Biochemist: The target is a lipocalin-like domain-containing protein from Planctomycetia.

Target sequence: MPAEFSNDASLVGCWRVEATDMIEGRTVSLIGGLPGEYVEFTDDGRYRVDLLDRRPSEGPFERVRSDFGPGLNFWIEGLESLITRCLYEIDGDSLTICIAGDYGPRPVAVRRDDDKLWCVKTFRRCERPRRRRK

Starting antibody Fv, with heavy (HC) and light (LC) chains each numbered sequentially: VH: EVKLVESGGGLVKPGGSLKLSCAASGFTFSSKAMSWVRQTPEKRLEWVATITPLGSLVYSLDSVKGRFTFFRDNARNTLYLQMSSLRSEDTAMYFCSRREPFQGILYWGQGTLVTVSS VL: DVLMTQTPLSLPVGLGDQASISCRSSQSLQDEDNDNWLEWYLQKPGQSPKLLIYKASNRASGVPDRFSGSGSGTDFTLKISRVEAEDLGVYYCFQTMHLPYTFGGGTKLEIK

This is the structural model for those sequences.
């Protein structure tokens, strides 16, 4: 099941956060938190997040089929029972992801829901940022 | 061949400090989460912490938060555990370990002994 | 924290006997995909632990088929169909469903 959907070619590449829901003053940062942060999806099923003021993070992801549209699962490496479940939509260079907070069930629609902790993030396709030198 | 070799253990007094190291080889270190597991003199096993591949997130026991700092140097293929404010209950063999994704802890070092005694 | 209770604490056995070890958790280890995040490890004297079973019932690579895991939710069992001398040591269950991850207290398998 997981490997069947790990390589969606339209998803592969770099995406910069344009907007995000804030629920109780917080947002999901696993795949980029605030505008200007980015996530990269690779064709071998890994994601990498570059947060503005934190070190980058990465882990496995997979695309999954759902009755309500294409979905995503994200894992933190080494903590694989903690699954972040999403729905997503791609329209050209625009990516919208609805993320179930608190390791909850997959969203059934791409919309904010404070009671279910569904957070919507929008992204713009970008080129891979150059590595910063320190 | 995956190898994990711990070092830095020893005898310290309560309140003391130690820095543990784990030298890793045989795999792409920066692509793998790493964990510390300890075993008490009573042979009980206790998961201590997991650190993500790039070191950006650490999950650990509440009892060690504020006393233990977990970090990694991916350029040197080395995992670190800086311990401070050590207590007698921290006495244990400390194992460096790596989970196989979606399975379990497939790789363990031989351990390094930390003894906290007045 | 999830409490992991192993029984028995000590299991004397003859070579060639069947052995059965129980692990119970204070919370369900089953996720929404029906995977059970329960692992079994063997630690032989003087050695590091070795993974035997993951996700309750899957043998790790290189583990003989005389080892089998079963159970779901809160009740899990490790069975050894014919104990060999190399199987002696302490068996631990380990849950990775809920942080902090927790081990059972161990079951020592020994010759009677």
């Amino acid at each position: 099941m997981p490997a069947e959907f790990s390589n969606d070619a339209s998803l592969v590449g770099c995406w910069r956060v344009e907007a995000t829901d804030m629920i109780e003053g917080r947002t999901v940062s696993l795949i980029g938190g605030l505008p200007g942060e980015y996530v990269e999806f690779t064709d071998d099923g890994r994601y990498r997040v570059d947060l503005l003021d934190r070190r980058p993070s990465e882990g496995p992801f997979e695309r999954v089929r759902s009755d309500f549209g294409p979905g995503l699962n994200f894992w933190i490496e080494g903590l694989e029972s903690l699954i972040t479940r999403c729905l997503y939509e791609i329209d050209g260079d625009s990516l919208t992801i609805c993320i179930a907070g608190d390791y909850g069930p997959r969203p059934v629609a791409v919309r904010r829901d404070d009671d279910k902790l569904w957070c919507v993030k929008t992204f713009r396709r970008c080129e891979r940022p150059r590595r910063r030198r320190k | 061949e995956v190898k994990l070799v711990e070092s830095g253990g020893g005898l310290v007094k309560p309140g003391g400090s130690l820095k543990l190291s784990c030298a890793a080889s045989g795999f792409t270190f920066s692509s793998k989460a790493m964990s510390w597991v300890r075993q008490t003199p009573e042979k009980r096993l206790e998961w201590v912490a997991t650190i993500t591949p790039l070191g950006s997130l650490v999950y650990s026991l509440d009892s060690v938060k504020g006393r233990f700092t977990f970090f990694r140097d991916n350029a040197r293929n080395t995992l670190y555990l800086q311990m401070s404010s050590l207590r007698s209950e921290d006495t244990a063999m400390y194992f460096c370990s790596r989970r196989e994704p979606f399975q379990g802890i497939l790789y363990w070092g031989q351990g390094t002994l930390v003894t906290v005694s007045s | 924290d999830v409490l992991m209770t192993q029984t028995p604490l000590s299991l004397p056995v003859g070579l060639g006997d069947q052995a059965s070890i129980s692990c119970r958790s204070s919370q369900s280890l089953q996720d929404e995909d029906n995977d059970n995040w329960l692992e079994w490890y063997l630690q032989k004297p003087g050695q590091s632990p070795k993974l035997l079973i993951y996700k309750a019932s899957n043998r790790a690579s290189g583990v003989p088929d005389r080892f089998s895991g079963s159970g779901s939710g809160t009740d899990f069992t490790l069975k050894i169909s014919r104990v060999e001398a190399e199987d002696l040591g302490v068996y631990y269950c380990f849950q990775t469903m809920h942080l902090p991850y927790t081990f059972g207290g161990g079951t020592k398998l020994e010759i009677k």

Structural biologist: All structures and binding changes here come from computational prediction, not measurement.

Biochemist: The first mutant combines HC P53Y and L54G in CDR-H2 with LC W37F in CDR-L1. P53 rests on target E77, L54 on P56, S57 and E58, and W37 on E80 and S81. Is it predicted to gain binding?

Structural biologist: No, it loses predicted binding and has no reliable pose. Shrinking two contact residues may cost packing. The starting design remains the parent.

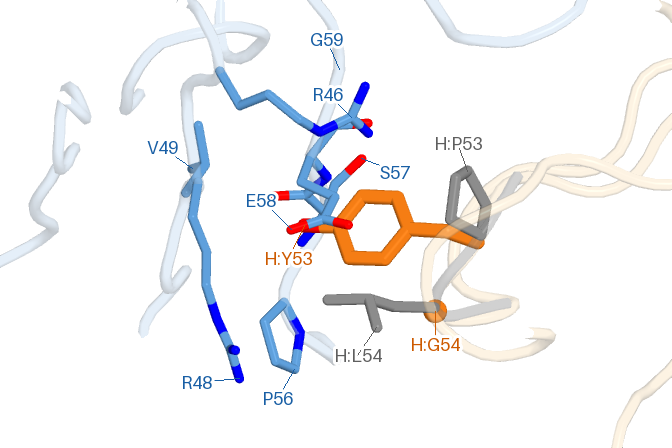
HC P53Y and L54G overlaid on the parent's pose near target P56, S57 and E58, with old side chains gray, new ones orange and target residues blue. Here and below, any dashes link polar atoms that lie close in one sampled model; some don't hold up in repeat predictions, and the text doesn't count them.

Biochemist: Does HC P53L with LC Y101V improve predicted affinity? P53 touches target E77, and Y101, in CDR-L3, lies against L79.

Structural biologist: No, predicted affinity drops, and the placement is uncertain. Valine may be too short to cover L79, or CDR-H2 may need its rigid proline.

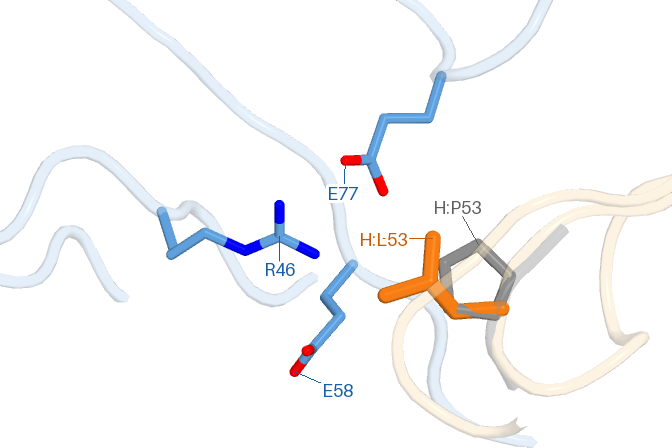
HC P53L with target R46, E58 and E77.

Biochemist: Take HC Y59R in CDR-H2, with R99P and F102E in CDR-H3. Y59 contacts target I76 and L79, R99 touches G78 and pairs with E80, and F102 meets P60, W75 and E80. What happens to complex formation?

Structural biologist: It is predicted to be strongly disfavoured, with no trustworthy pose. Trading a positive charge for a negative one near E80 is a plausible cause.

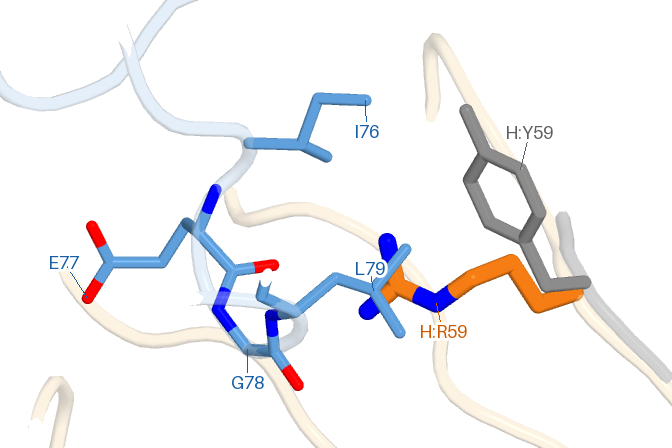
HC Y59R overlaid on the parent's pose beside target I76 to L79.

Biochemist: Is HC S31E with LC W37F beneficial? S31, in CDR-H1, grazes target E58 and E77, while W37 covers E80 and S81.

Structural biologist: No, it is predicted to be detrimental, and no dependable pose emerges. Glutamate may be repelled by its acidic neighbours, though both losing mutants with W37F also cast suspicion on the smaller ring.

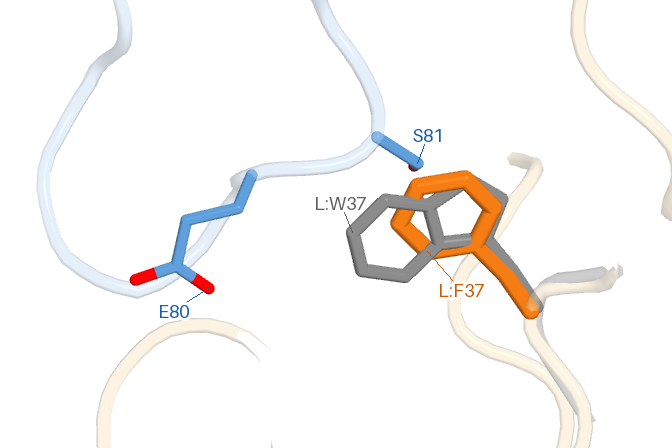
LC W37F overlaid on the parent's pose at target E80 and S81.

Biochemist: HC R99K changes the salt-bridge partner of target E80, and LC T96V, in CDR-L3, changes a residue whose backbone hydrogen-bonds to S81. Stronger binder, weaker or no change?

Structural biologist: A much stronger predicted binder, and the new parent. V96 keeps the backbone bond, while K99 still touches G78 but shows no salt bridge. These contacts don't explain the gain.

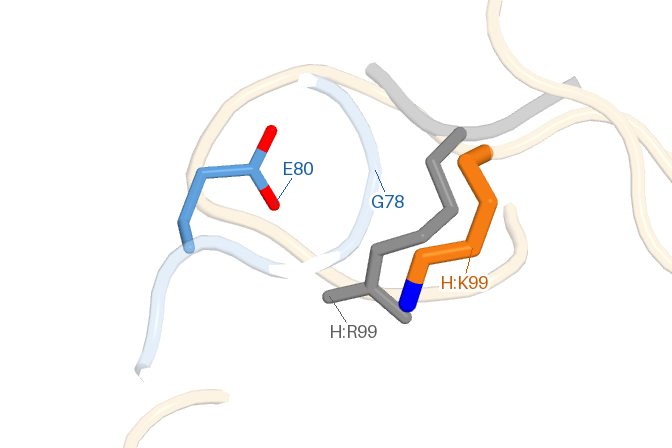
HC R99K with target G78 and E80.

Biochemist: Do HC L54I, S56G and F102G gain binding? In this parent, L54 touches target E58, S56 touches S57, and F102 spans M1, P60, W75 and E80.

Structural biologist: No, the mutant loses predicted binding. I54 retains E58, but G56 only brushes R55, and G102 only brushes E80. The lost packing probably outweighs new contacts from LC D31 to target R85 and LC L99 to L82.

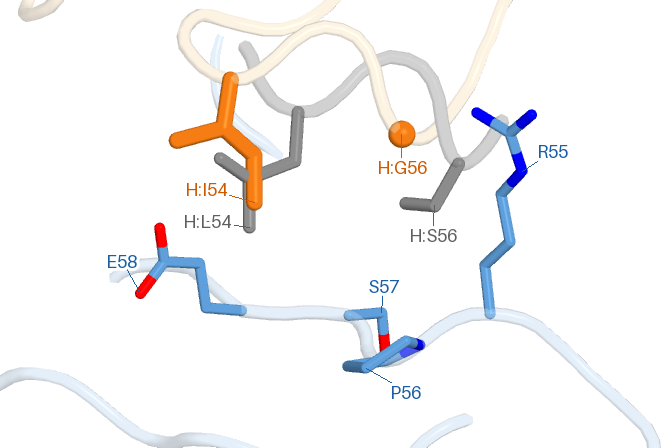
HC L54I and S56G beside target R55 to E58.

Biochemist: HC L54 sits against target E58, and LC Y101 against L79. Does replacing them through L54G and Y101L raise affinity?

Structural biologist: No, predicted affinity falls. L101 still reaches L79, but G54 makes no lasting contact. Losing that side chain or the tyrosine's ring and hydroxyl could be responsible.

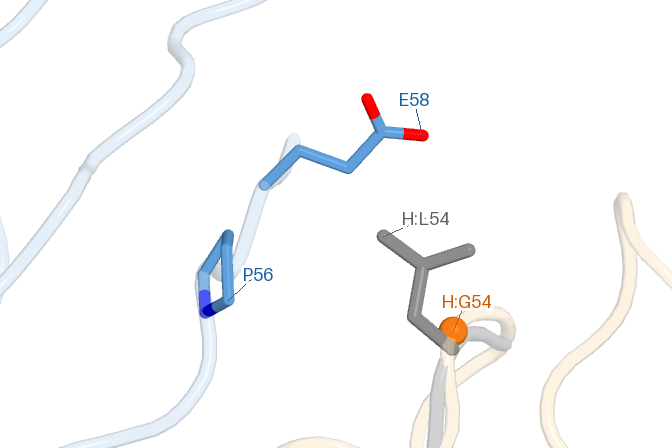
HC L54G near target P56 and E58.

Biochemist: How do HC L54N and Y59Q affect complex formation? L54 contacts target E58, and Y59 contacts I76 and L79.

Structural biologist: It is predicted to be favoured, so this becomes the parent. N54 hydrogen-bonds with target R55 and the backbone of P56, Q59 keeps L79, and HC F102 gains a backbone bond to E80. An amide at 54 seems suited to this loop's backbone, though neither substitution is isolated.

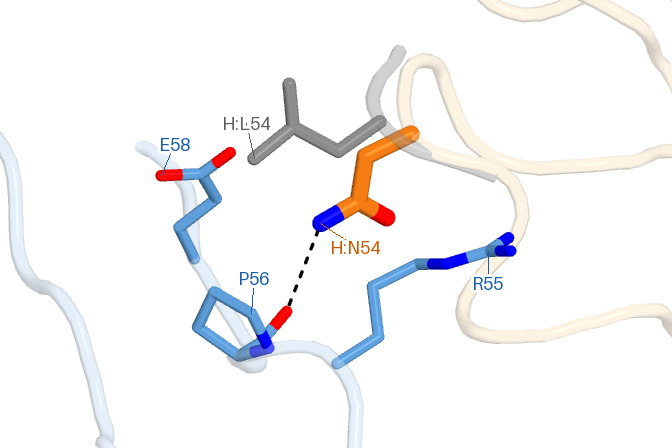
HC L54N with target R55, P56 and E58.

Biochemist: HC P101, in CDR-H3, hardly reaches target E80, and the LC V96 backbone bonds to S81. Does HC P101M with LC V96T help engagement?

Structural biologist: No, it is predicted to hurt, although M101 reaches P60, E77 and E80 and T96 keeps the bond. Restoring threonine may undo part of the earlier gain.

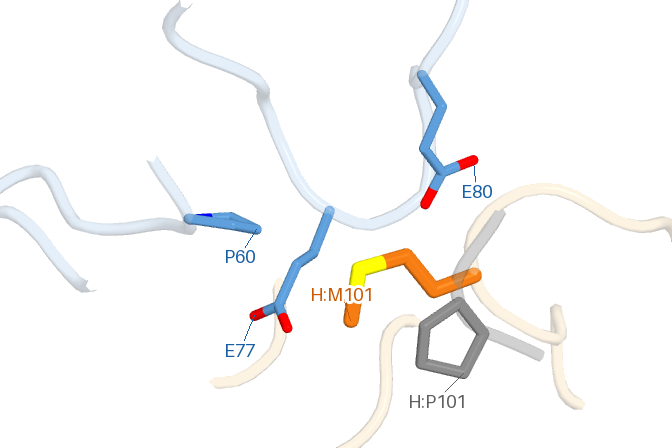
HC P101M with target P60, E77 and E80.

Biochemist: Now HC P101M comes with HC F102P and LC M97K. P101 skims target E80, F102 covers P60 and W75 and bonds to E80, and M97, in CDR-L3, skims S81. Stronger, weaker or unchanged?

Structural biologist: Stronger in the prediction, making it the parent. The pose shifts, and M101 lies against P60, W75, G78 and E80. P102 has no stable contact, and K97 stays marginal. HC Q59 gains target L82, and HC K99 bonds to the G78 backbone. Methionine apparently inherits phenylalanine's patch, perhaps helped by proline shaping the loop.

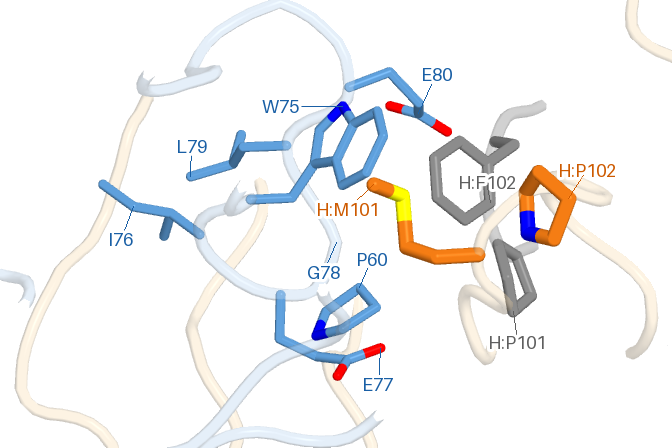
HC P101M and F102P with target P60 and W75 to E80.

Biochemist: In CDR-H2, HC T50 rests on target G78 and L79, and N54 hydrogen-bonds to S57 and the R55 backbone. Are T50V and N54P a gain?

Structural biologist: No, a large predicted loss. V50 keeps its contacts, but P54 makes none consistently, and HC K99 loses its bond to G78. Proline cannot donate hydrogen bonds, which probably matters here.

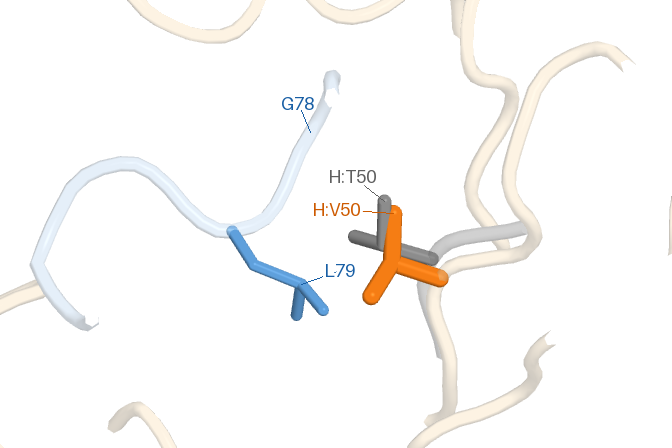
HC T50V with target G78 and L79.

Biochemist: HC L57, in CDR-H2, touches target I76. LC E32, in CDR-L1, pairs with R85, touches P105 and bonds to the R106 backbone. Do L57W and E32Y improve affinity?

Structural biologist: No, predicted affinity drops sharply. W57 adds L79, but HC Q59 loses L82. Y32 lies against R85, G104 and P105 without either polar link, suggesting that packing cannot replace charge pairing here.

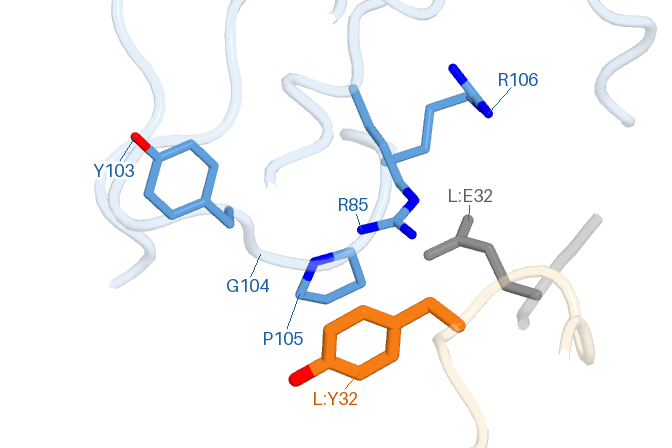
LC E32Y with target R85 and Y103 to R106.

Biochemist: What do HC N54D and Q59Y do to complex formation? N54 bonds to target R55 and S57, while Q59 touches L79 and L82.

Structural biologist: It is predicted to be heavily disfavoured. D54 has no persistent contact, and Y59 keeps only L79. Aspartate lacks the amide hydrogens needed to bond to a backbone carbonyl, which may explain part of the loss.

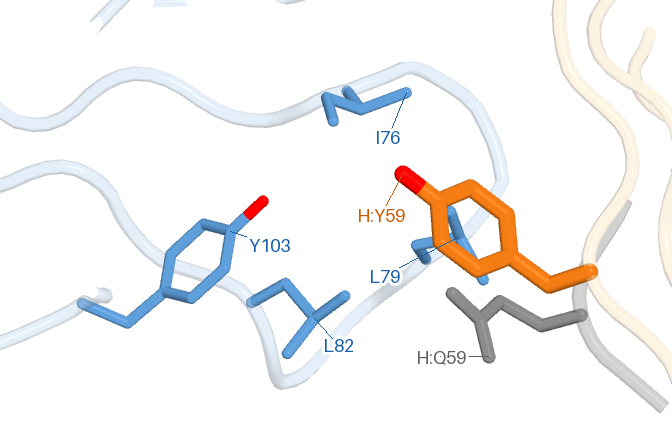
HC Q59Y with target I76, L79, L82 and Y103.

Biochemist: Are HC S31A, HC L57Y and LC D33S beneficial? S31 grazes target R46 and E58, and L57 touches I76. D33, in CDR-L1, bonds to N73 and pairs with R85 and R106.

Structural biologist: No, they are predicted to be very detrimental. A31 stays peripheral and Y57 adds L79 and L82, but S33 merely brushes E62, and LC D31 loses its salt bridge to R85. Disrupting this charge network is the likeliest cost.

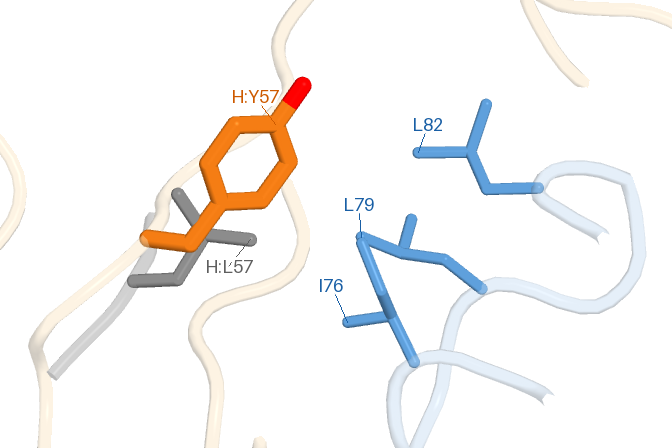
HC L57Y with target I76, L79 and L82.

Biochemist: HC T50 contacts target G78 and L79, and LC V96 now rests on E80. Is T50Y with V96N stronger, weaker or unchanged?

Structural biologist: Much weaker, by prediction. Y50 adds a bond to the E77 backbone and N96 bonds to S81, but HC Q59 loses L79 and L82, and LC E32 loses its salt bridge to R85. The bulky tyrosine may disturb the fit, or position 96 may prefer a nonpolar side chain.

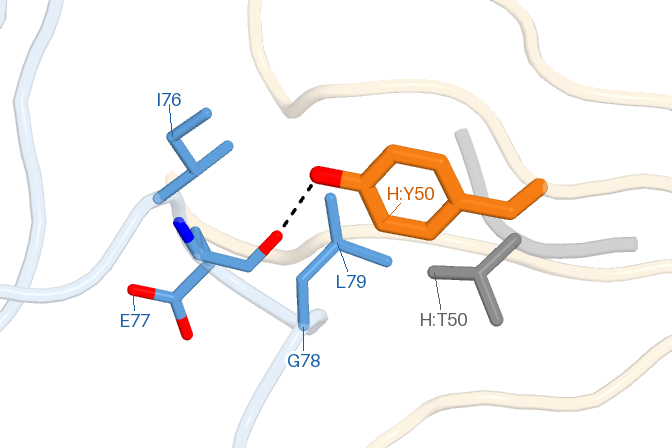
HC T50Y with target I76 to L79.

Biochemist: Do HC A33R, HC M101R and LC Y101K gain binding? A33, in CDR-H1, touches target E77, and M101 covers P60, W75, G78 and E80. Y101 contacts L79 and hydrogen-bonds to E80 and S81.

Structural biologist: No, predicted binding falls steeply, leaving no credible pose. Despite the nearby glutamates, long charged side chains probably fit poorly at these packing sites.

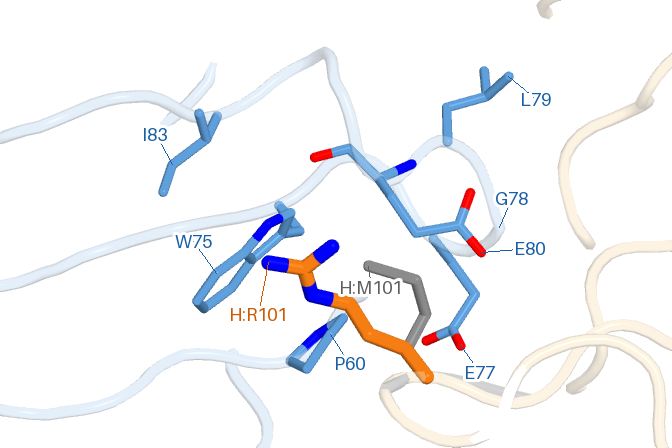
HC M101R overlaid on the parent's pose near target P60, W75, G78 and E80.

Biochemist: Which design is best overall?

Structural biologist: The one carrying HC L54N, Y59Q, R99K, P101M and F102P with LC T96V and M97K. It is predicted to bind far better than the start, with a confidently modelled interface.

Final sequence: VH: EVKLVESGGGLVKPGGSLKLSCAASGFTFSSKAMSWVRQTPEKRLEWVATITPNGSLVQSLDSVKGRFTFFRDNARNTLYLQMSSLRSEDTAMYFCSRKEMPQGILYWGQGTLVTVSS VL: DVLMTQTPLSLPVGLGDQASISCRSSQSLQDEDNDNWLEWYLQKPGQSPKLLIYKASNRASGVPDRFSGSGSGTDFTLKISRVEAEDLGVYYCFQVKHLPYTFGGGTKLEIK

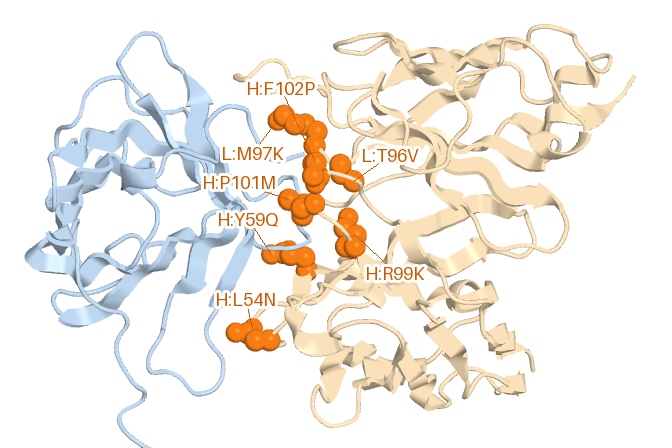
The final complex, with the target pale blue, the binder pale orange and the substituted side chains as orange spheres.

Biochemist: What does this target want from a binder?

Structural biologist: Substitutions always come in groups, so single-position preferences are inferences. The predictions favour a close fit around the target's I76 to L82 loop, with compact HC A33, T50 and P53, and with HC L57, HC Q59 and LC V96 packing alongside. They favour HC K99 paired with target E80, HC M101 on P60 and W75, and aromatic LC W37 and Y101 around E80.

At the flanks, they favour an amide at HC 54 to hydrogen-bond with target R55 and S57, and acidic LC D31, E32 and D33 facing R85 and R106. They disfavour mutants that remove those acids or that amide, put large rings at HC 50 or 57, or bring charges into the packing sites. Extra contacts do not reliably help when established ones are lost.